Researcher: The target is the sulfurtransferase complex subunit TusB from Neptunomonas: MSTLHTLNKAPSNSSLWHDCQRALQAGDTLLLIENGVYGCADDTFTAQIIAADIKVYALRADLAARGITLSGDSGVAVASDDDFIRLSIENNKVISWF

The starting minibinder is: GRKITLEIVPAGAEEEYKAFADENSKPPFDKKVTLEFIEELAEKYGNEYLVIRFKALLKYEIKSIEADGNTLTITFEN

This is the structural model for those sequences.
């Protein structure tokens, strides 16, 4: 029913980001990991995805490693390592974009 | 049981996916051999979370392994 998408490359990998965005469907979750967390630097981009009824997370460890702090009203949630595992099991389909 | 599908999408590994799926497309599915392949992909293409996710799914049974172009699909059933 719902799909978890994980994406580990920065938006400069525009082909991969484009392919992922085309696959997103309302009710899906997008979890940004590794360099994918740099996608949180553009609030306009994440706002568009959230407006399409996509839940957007960024992995805590990856944000911390890169010194990225999310604004309080960005709409992007912080995911723990435990959340990563939970999301991977709770969704019927998981797509790893890399 | 509940089905969970893991799709591994594109890293330029199309030939590797097809070769693995051709050798492992029918039961019984070998979890250890599949994990080794996932570990090799993760090391070669730089995706450590792929291994972590695959290990979390090993508590379920592997139902199918299929390659289609640049996508490797592994289906689990609990």
């Amino acid at each position: 029913m719902s799909t978890l998408h994980t994406l580990n490359k920065a938006p400069s990998n525009s082909s991969l980001w484009h392919d992922c965005q085309r696959a997103l469907q309302a009710g899906d979750t997008l979890l940004l990991i590794e360099n994918g967390v740099y996608g949180c630097a553009d609030d306009t981009f994440t706002a568009q995805i959230i407006a399409a009824d996509i839940k957007v997370y960024a992995l805590r460890a990856d944000l911390a490693a890169r010194g990225i702090t999310l604004s309080g009203d960005s709409g992007v949630a912080v995911a723990s390592d435990d959340d990563f595992i939970r999301l991977s099991i709770e969704n019927n389909k998981v797509i790893s974009w890399f | 049981g509940r089905k969970i599908t893991l799709e591994i999408v594109p890293a330029g590994a199309e030939e590797e996916y097809k070769a693995f799926a051709d050798e492992n497309s029918k039961p019984p599915f070998d979890k250890k051999v599949t994990l080794e392949f996932i570990e090799e992909l993760a090391e070669k293409y730089g995706n450590e979370y792929l291994v972590i996710r695959f290990k979390a799914l090993l508590k379920y049974e592997i139902k199918s392994i299929e390659a289609d172009g640049n996508t490797l699909t592994i289906t689990f059933e609990n």

Modeller: Every structure and binding change here comes from computational prediction, with nothing measured in the lab.

Researcher: What happens to affinity when Thr5Ile enters the binder?

Modeller: Predicted affinity falls. Thr5, in the first strand, makes backbone hydrogen bonds with the target's Asn92 and Val94 and rests against its Lys93. Isoleucine could keep those bonds, yet the variant has no reliable pose, so the cause is unclear.

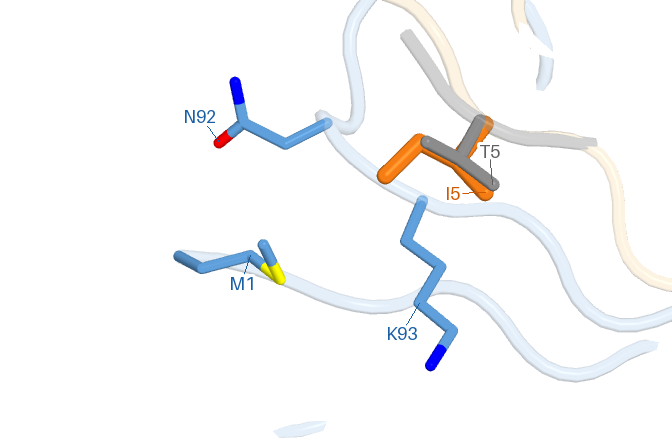
Thr5Ile near target Met1, Asn92 and Lys93, with the old side chain gray, the new one orange and target residues blue. Only one of the repeated predictions is pictured each time, with dashes for its possible hydrogen bonds; a bond that most other predictions lack is treated as absent in the text.

Researcher: Suppose someone swaps in Leu57Asn. Is that an upgrade?

Modeller: No, a large predicted downgrade, with no dependable docking. Leu57, in the third helix, only grazes the target's Ser88. That hardly explains the loss, but a polar replacement may unsettle the binder's own packing.

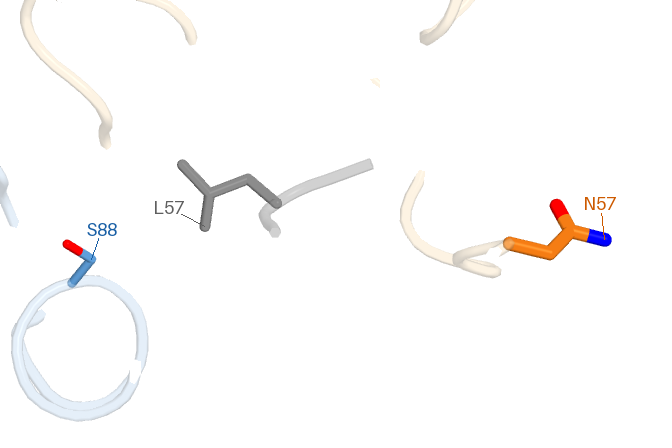
Leu57Asn, overlaid on the incumbent's pose, beside target Ser88.

Researcher: Would Glu7Thr+Asn47Asp+Arg53Ala hurt the binder's grip?

Modeller: Yes, it is expected to weaken binding. In the incumbent, Glu7 forms a salt bridge with target Lys93, Asn47 lies against target Phe98, and Arg53 hydrogen-bonds to target Thr6, Ser88 and Ser96. The variant's placement is uncertain, and no single edit can be blamed.

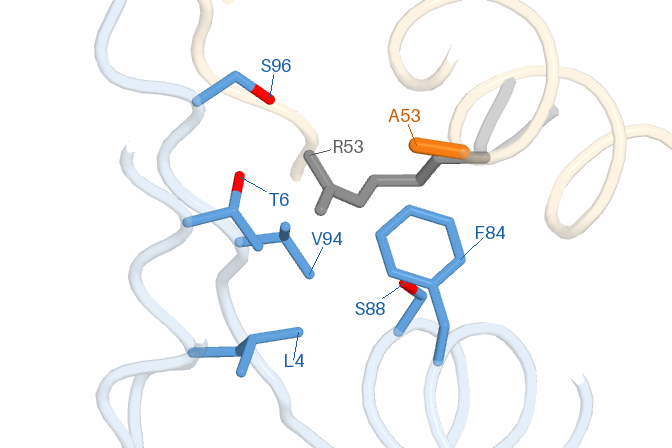
Arg53Ala, overlaid on the incumbent's pose, with target Thr6, Phe84, Ser88, Val94 and Ser96.

Researcher: What does Asn47Leu do to affinity?

Modeller: Computed affinity drops. Leucine might seem a good partner for the target's Phe98, but no trustworthy pose emerges. The loop before the binder's third helix may need asparagine's polarity or backbone flexibility.

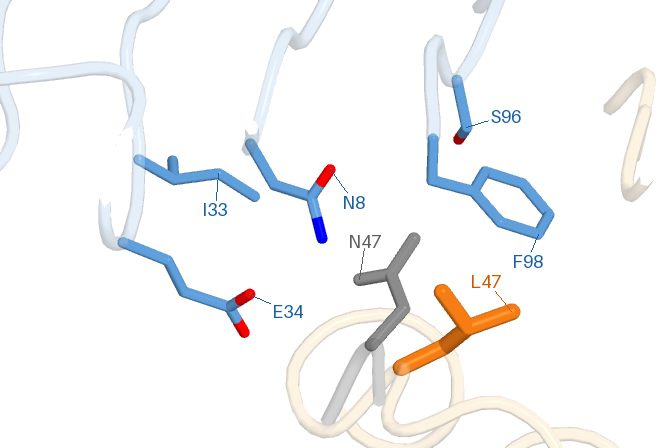
Asn47Leu near target Asn8, Glu34, Ser96 and Phe98.

Researcher: Would Val9Asp be an upgrade?

Modeller: No, a steep downgrade in the prediction, and the pose becomes doubtful. Val9 pairs its backbone with target Ser96 and leans on target Trp97. Aspartate favors strands less and probably suits that aromatic neighbor poorly.

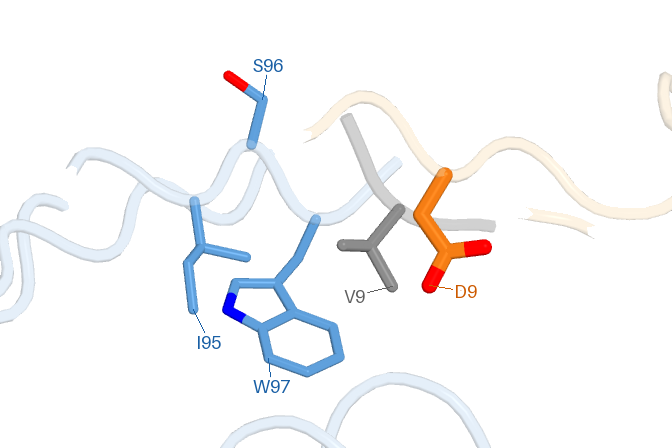
Val9Asp beside target Ile95, Ser96 and Trp97.

Researcher: Does Tyr49Trp hurt the grip?

Modeller: Yes, modelled binding weakens. Tyr49, in the third helix, nestles among the target's Ile33, Glu34, Leu59 and Phe84 and hydrogen-bonds to its Asp62. Tryptophan is bulkier and lacks the hydroxyl, which may be why the variant finds no convincing position.

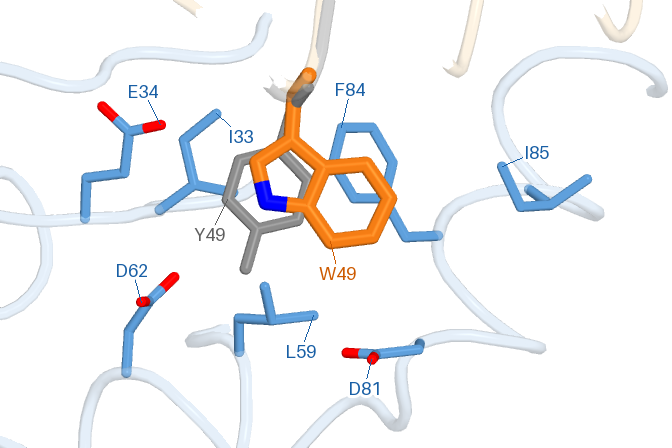
Tyr49Trp among target Ile33, Glu34, Leu59, Asp62 and Phe84.

Researcher: How does affinity respond to Arg53Gln?

Modeller: Predicted affinity rises, making this the incumbent. Glutamine, in the third helix, keeps arginine's contact with target Phe84 and hydrogen bond to Ser88, but loses the target's Thr6, Val94 and Ser96. Binder Asn47 now bonds to Ser96, and Tyr49 settles against target Asp62, though binder Arg2 loses its bond to target Asn92. A shorter, neutral side chain may be easier to bury here.

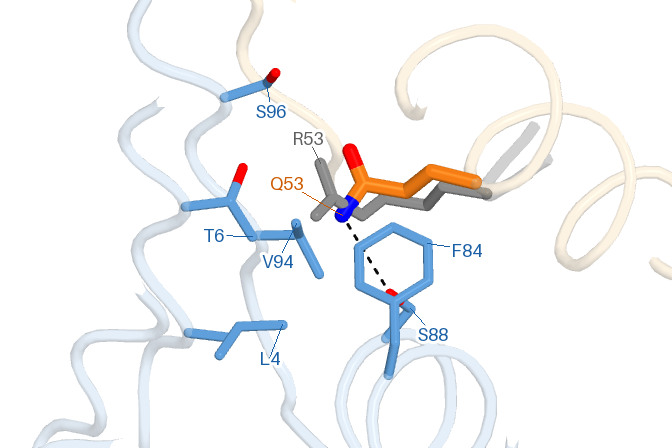
Arg53Gln among target Thr6, Phe84, Ser88, Val94 and Ser96.

Researcher: Suppose Leu6Ala goes in next. An upgrade?

Modeller: Yes, a predicted upgrade, and it is carried forward. Leu6, in the first strand, presses on target Val94, which alanine only brushes. Binder Gln53 now sits against target Ser88 and takes over the bond to Ser96 from Asn47. Removing bulk perhaps lets the helix settle better.

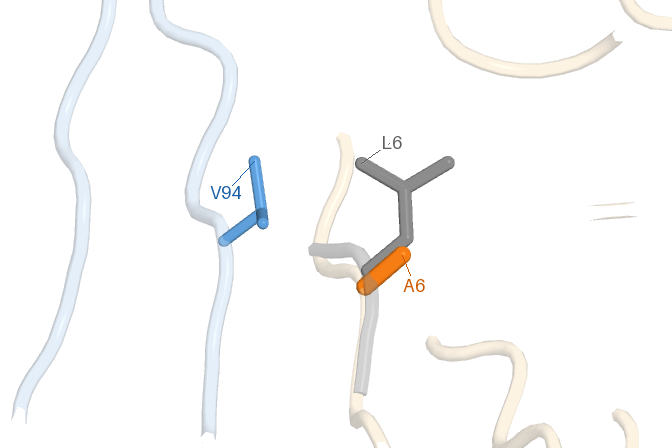
Leu6Ala beside target Val94.

Researcher: Would Ala6Gly hurt the grip?

Modeller: Yes, it should weaken binding in the model. Both residues scarcely reach target Val94, so contacts don't explain it. Glycine's flexibility may loosen the strand.

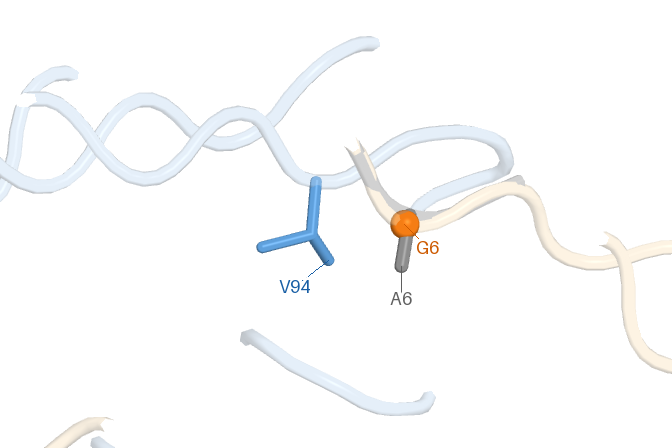
Ala6Gly beside target Val94.

Researcher: What happens to affinity with Ala6Val?

Modeller: Computed affinity falls sharply. Valine gains no real purchase on target Val94, and binder Ile52 loses contact with target Ile85. Since even the larger leucine is tolerated, branching near the backbone may matter more than size.

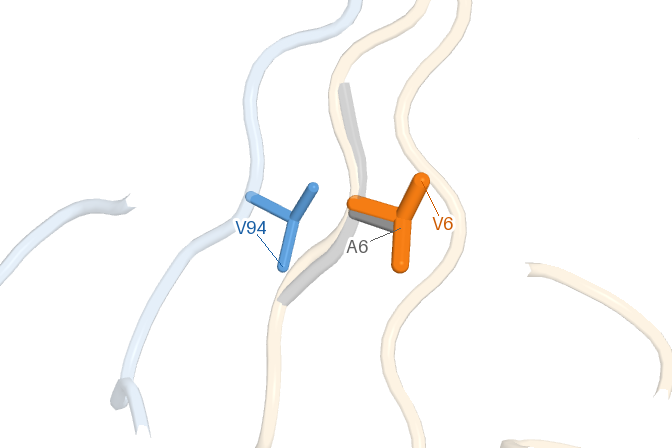
Ala6Val beside target Val94.

Researcher: Is Arg2Thr+Glu7Lys+Leu41Glu an upgrade?

Modeller: No, a major predicted downgrade, without a credible pose. Arg2, in the opening loop, hydrogen-bonds to the backbone of target Ile89, Glu90 and Asn91, probably beyond threonine's reach. Lys7 would face the like charge of target Lys93. Leu41, in the second helix, just skims target Phe98, but glutamate could disturb the fold. Any of these might contribute.

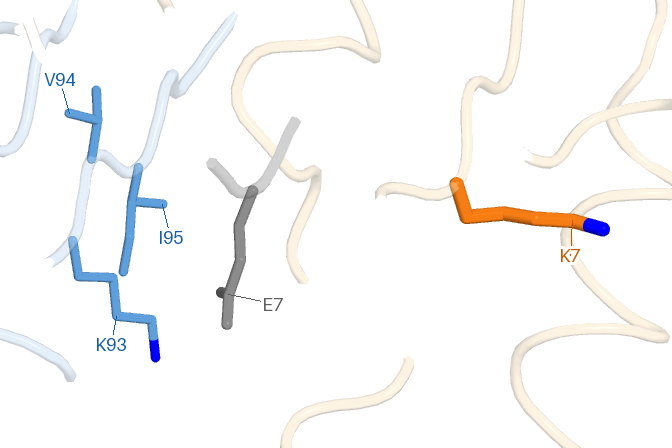
Glu7Lys, overlaid on the incumbent's pose, with target Lys93, Val94 and Ile95.

Researcher: Would Ile4Ser cost the binder some grip?

Modeller: Yes, binding is predicted to weaken. Ile4, in the first strand, packs against target Ile89. Serine makes only glancing contact with that residue and the target's Asn91 and Asn92, so lost hydrophobic packing is the likely reason.

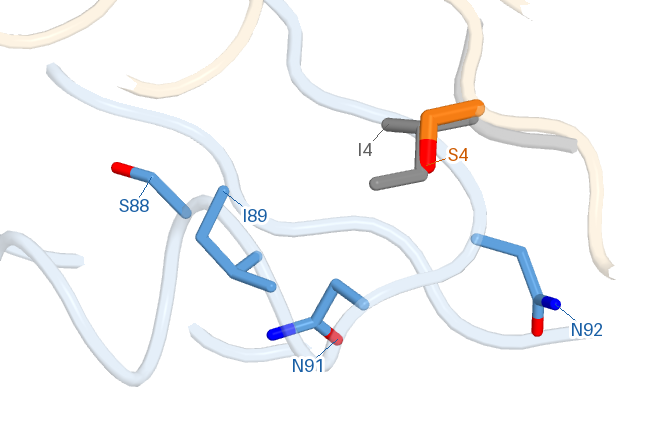
Ile4Ser near target Ser88, Ile89, Asn91 and Asn92.

Researcher: What does Ile52Val do to affinity?

Modeller: Modelled affinity holds about steady, and the incumbent stays. Ile52, in the third helix, touches target Phe84 and Ile85. Valine retains only Ile85, suggesting that the other contact is dispensable.

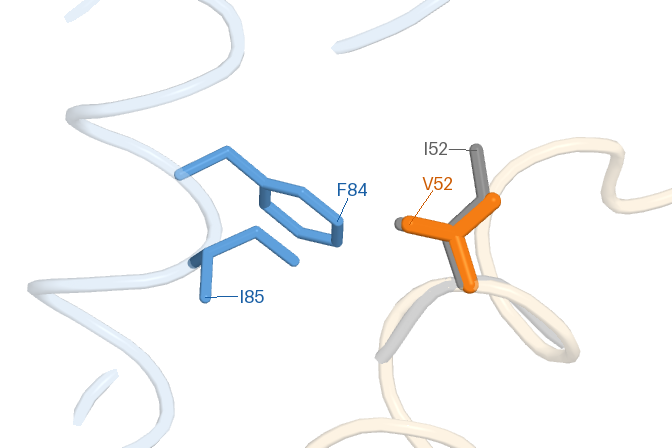
Ile52Val beside target Phe84 and Ile85.

Researcher: Suppose we take Leu50Asp. Is that an upgrade?

Modeller: No, a large computed downgrade. Leu50, in the third helix, lies against target Phe98. Aspartate trades that for a hydrogen bond to target Ser96, which gains binder Asn47 as a partner but loses Gln53. The new bonds probably cannot repay burying a charge and losing hydrophobic contact.

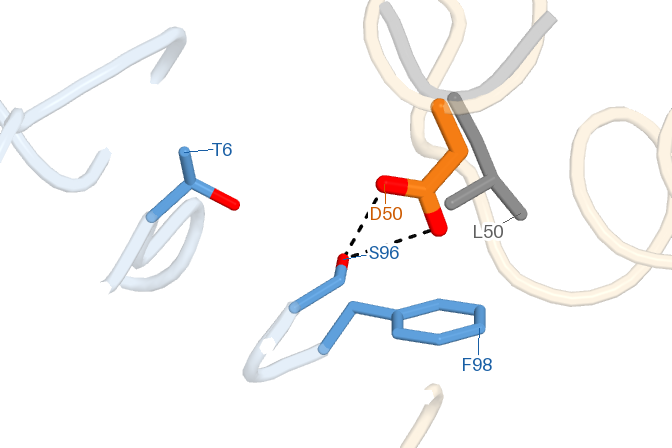
Leu50Asp near target Thr6, Ser96 and Phe98.

Researcher: Would Thr5Ile+Tyr17Ile+Glu66Ser hurt the grip?

Modeller: No, predicted binding improves greatly, and this becomes the incumbent. Ile5 keeps threonine's contacts with target Asn92, Lys93 and Val94. Positions 17, in the first helix, and 66, in the second strand, have no lasting target contact before or after. Yet binder Val9 and Ala11 gain backbone bonds to target Phe98, extending the strand pairing, while Ile52 leaves target Phe84. The effect may be indirect, through the binder's fold. No edit can take sole credit, and Thr5Ile alone fares worse on the starting design.

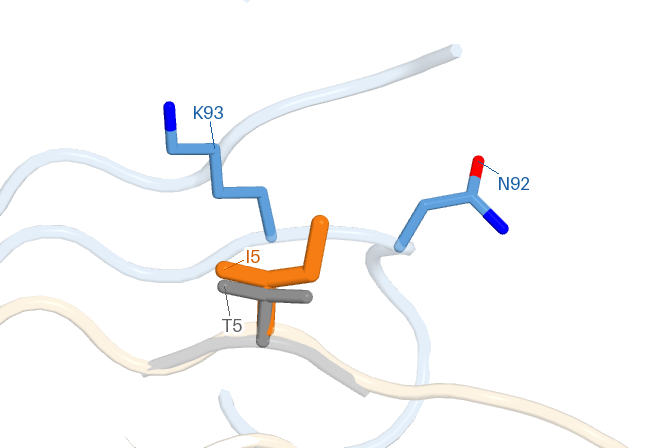
Thr5Ile beside target Asn92 and Lys93.

Researcher: What happens to affinity with Glu7Arg+Glu48Tyr+Leu50Phe?

Modeller: Predicted affinity falls a long way. Arg7 keeps the backbone pairing but replaces the salt bridge to target Lys93 with like charges side by side. In the loop, Tyr48 removes an acid close to target Glu34 and Asp62, but also loses the backbone bond and packing with Glu34. Phe50 rests on target Ser96 instead of Phe98, and binder Tyr49 loses its bond to Asp62. The edits' shares cannot be separated.

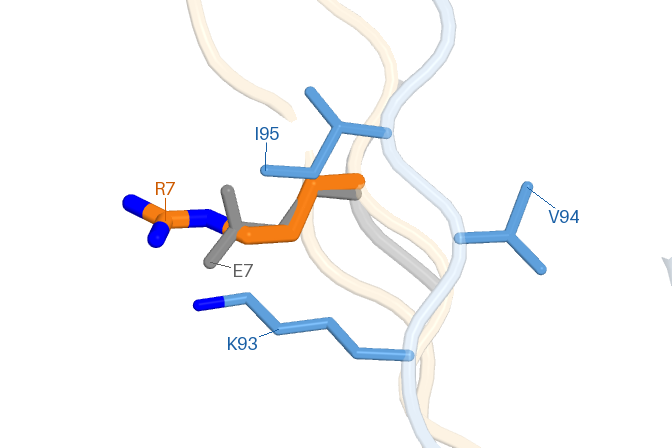
Glu7Arg beside target Lys93, Val94 and Ile95.

Researcher: Which design comes out best overall?

Modeller: The one carrying Thr5Ile+Leu6Ala+Tyr17Ile+Arg53Gln+Glu66Ser, with a confidently modelled interface and far better predicted binding than the start: GRKIIAEIVPAGAEEEIKAFADENSKPPFDKKVTLEFIEELAEKYGNEYLVIQFKALLKYEIKSISADGNTLTITFEN

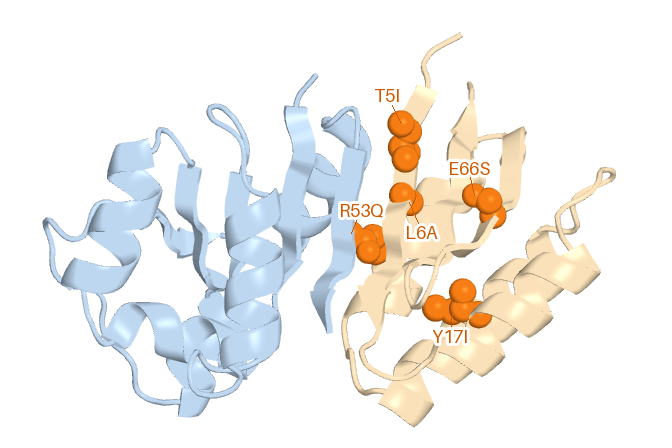
The final complex, with the target pale blue, the binder pale orange and side chains that differ from the start as orange spheres.

Researcher: So what does this target want from a binder?

Modeller: The predictions favor a strand that pairs, through binder positions 5, 7, 9 and 11, with the target's backbone from Asn92 to Phe98. Along it they favor a hydrophobic residue at 4 against target Ile89, alanine at 6, glutamate at 7 opposite target Lys93, and valine at 9 against target Trp97. The best design also keeps Arg2 bonded to the target's backbone at Ile89 to Asn91.

In the third helix, they favor tyrosine at 49 reaching target Asp62, leucine at 50 on target Phe98, isoleucine or valine at 52 on target Ile85, and neutral glutamine at 53 bonding to target Ser88 and Ser96. Asn47 and Leu57 are worth keeping.

They disfavor aspartate at 9 or 50, serine at 4, glycine or valine at 6, and tryptophan at 49. A positive charge at 7 also looks unfavorable, though it appears only alongside other edits.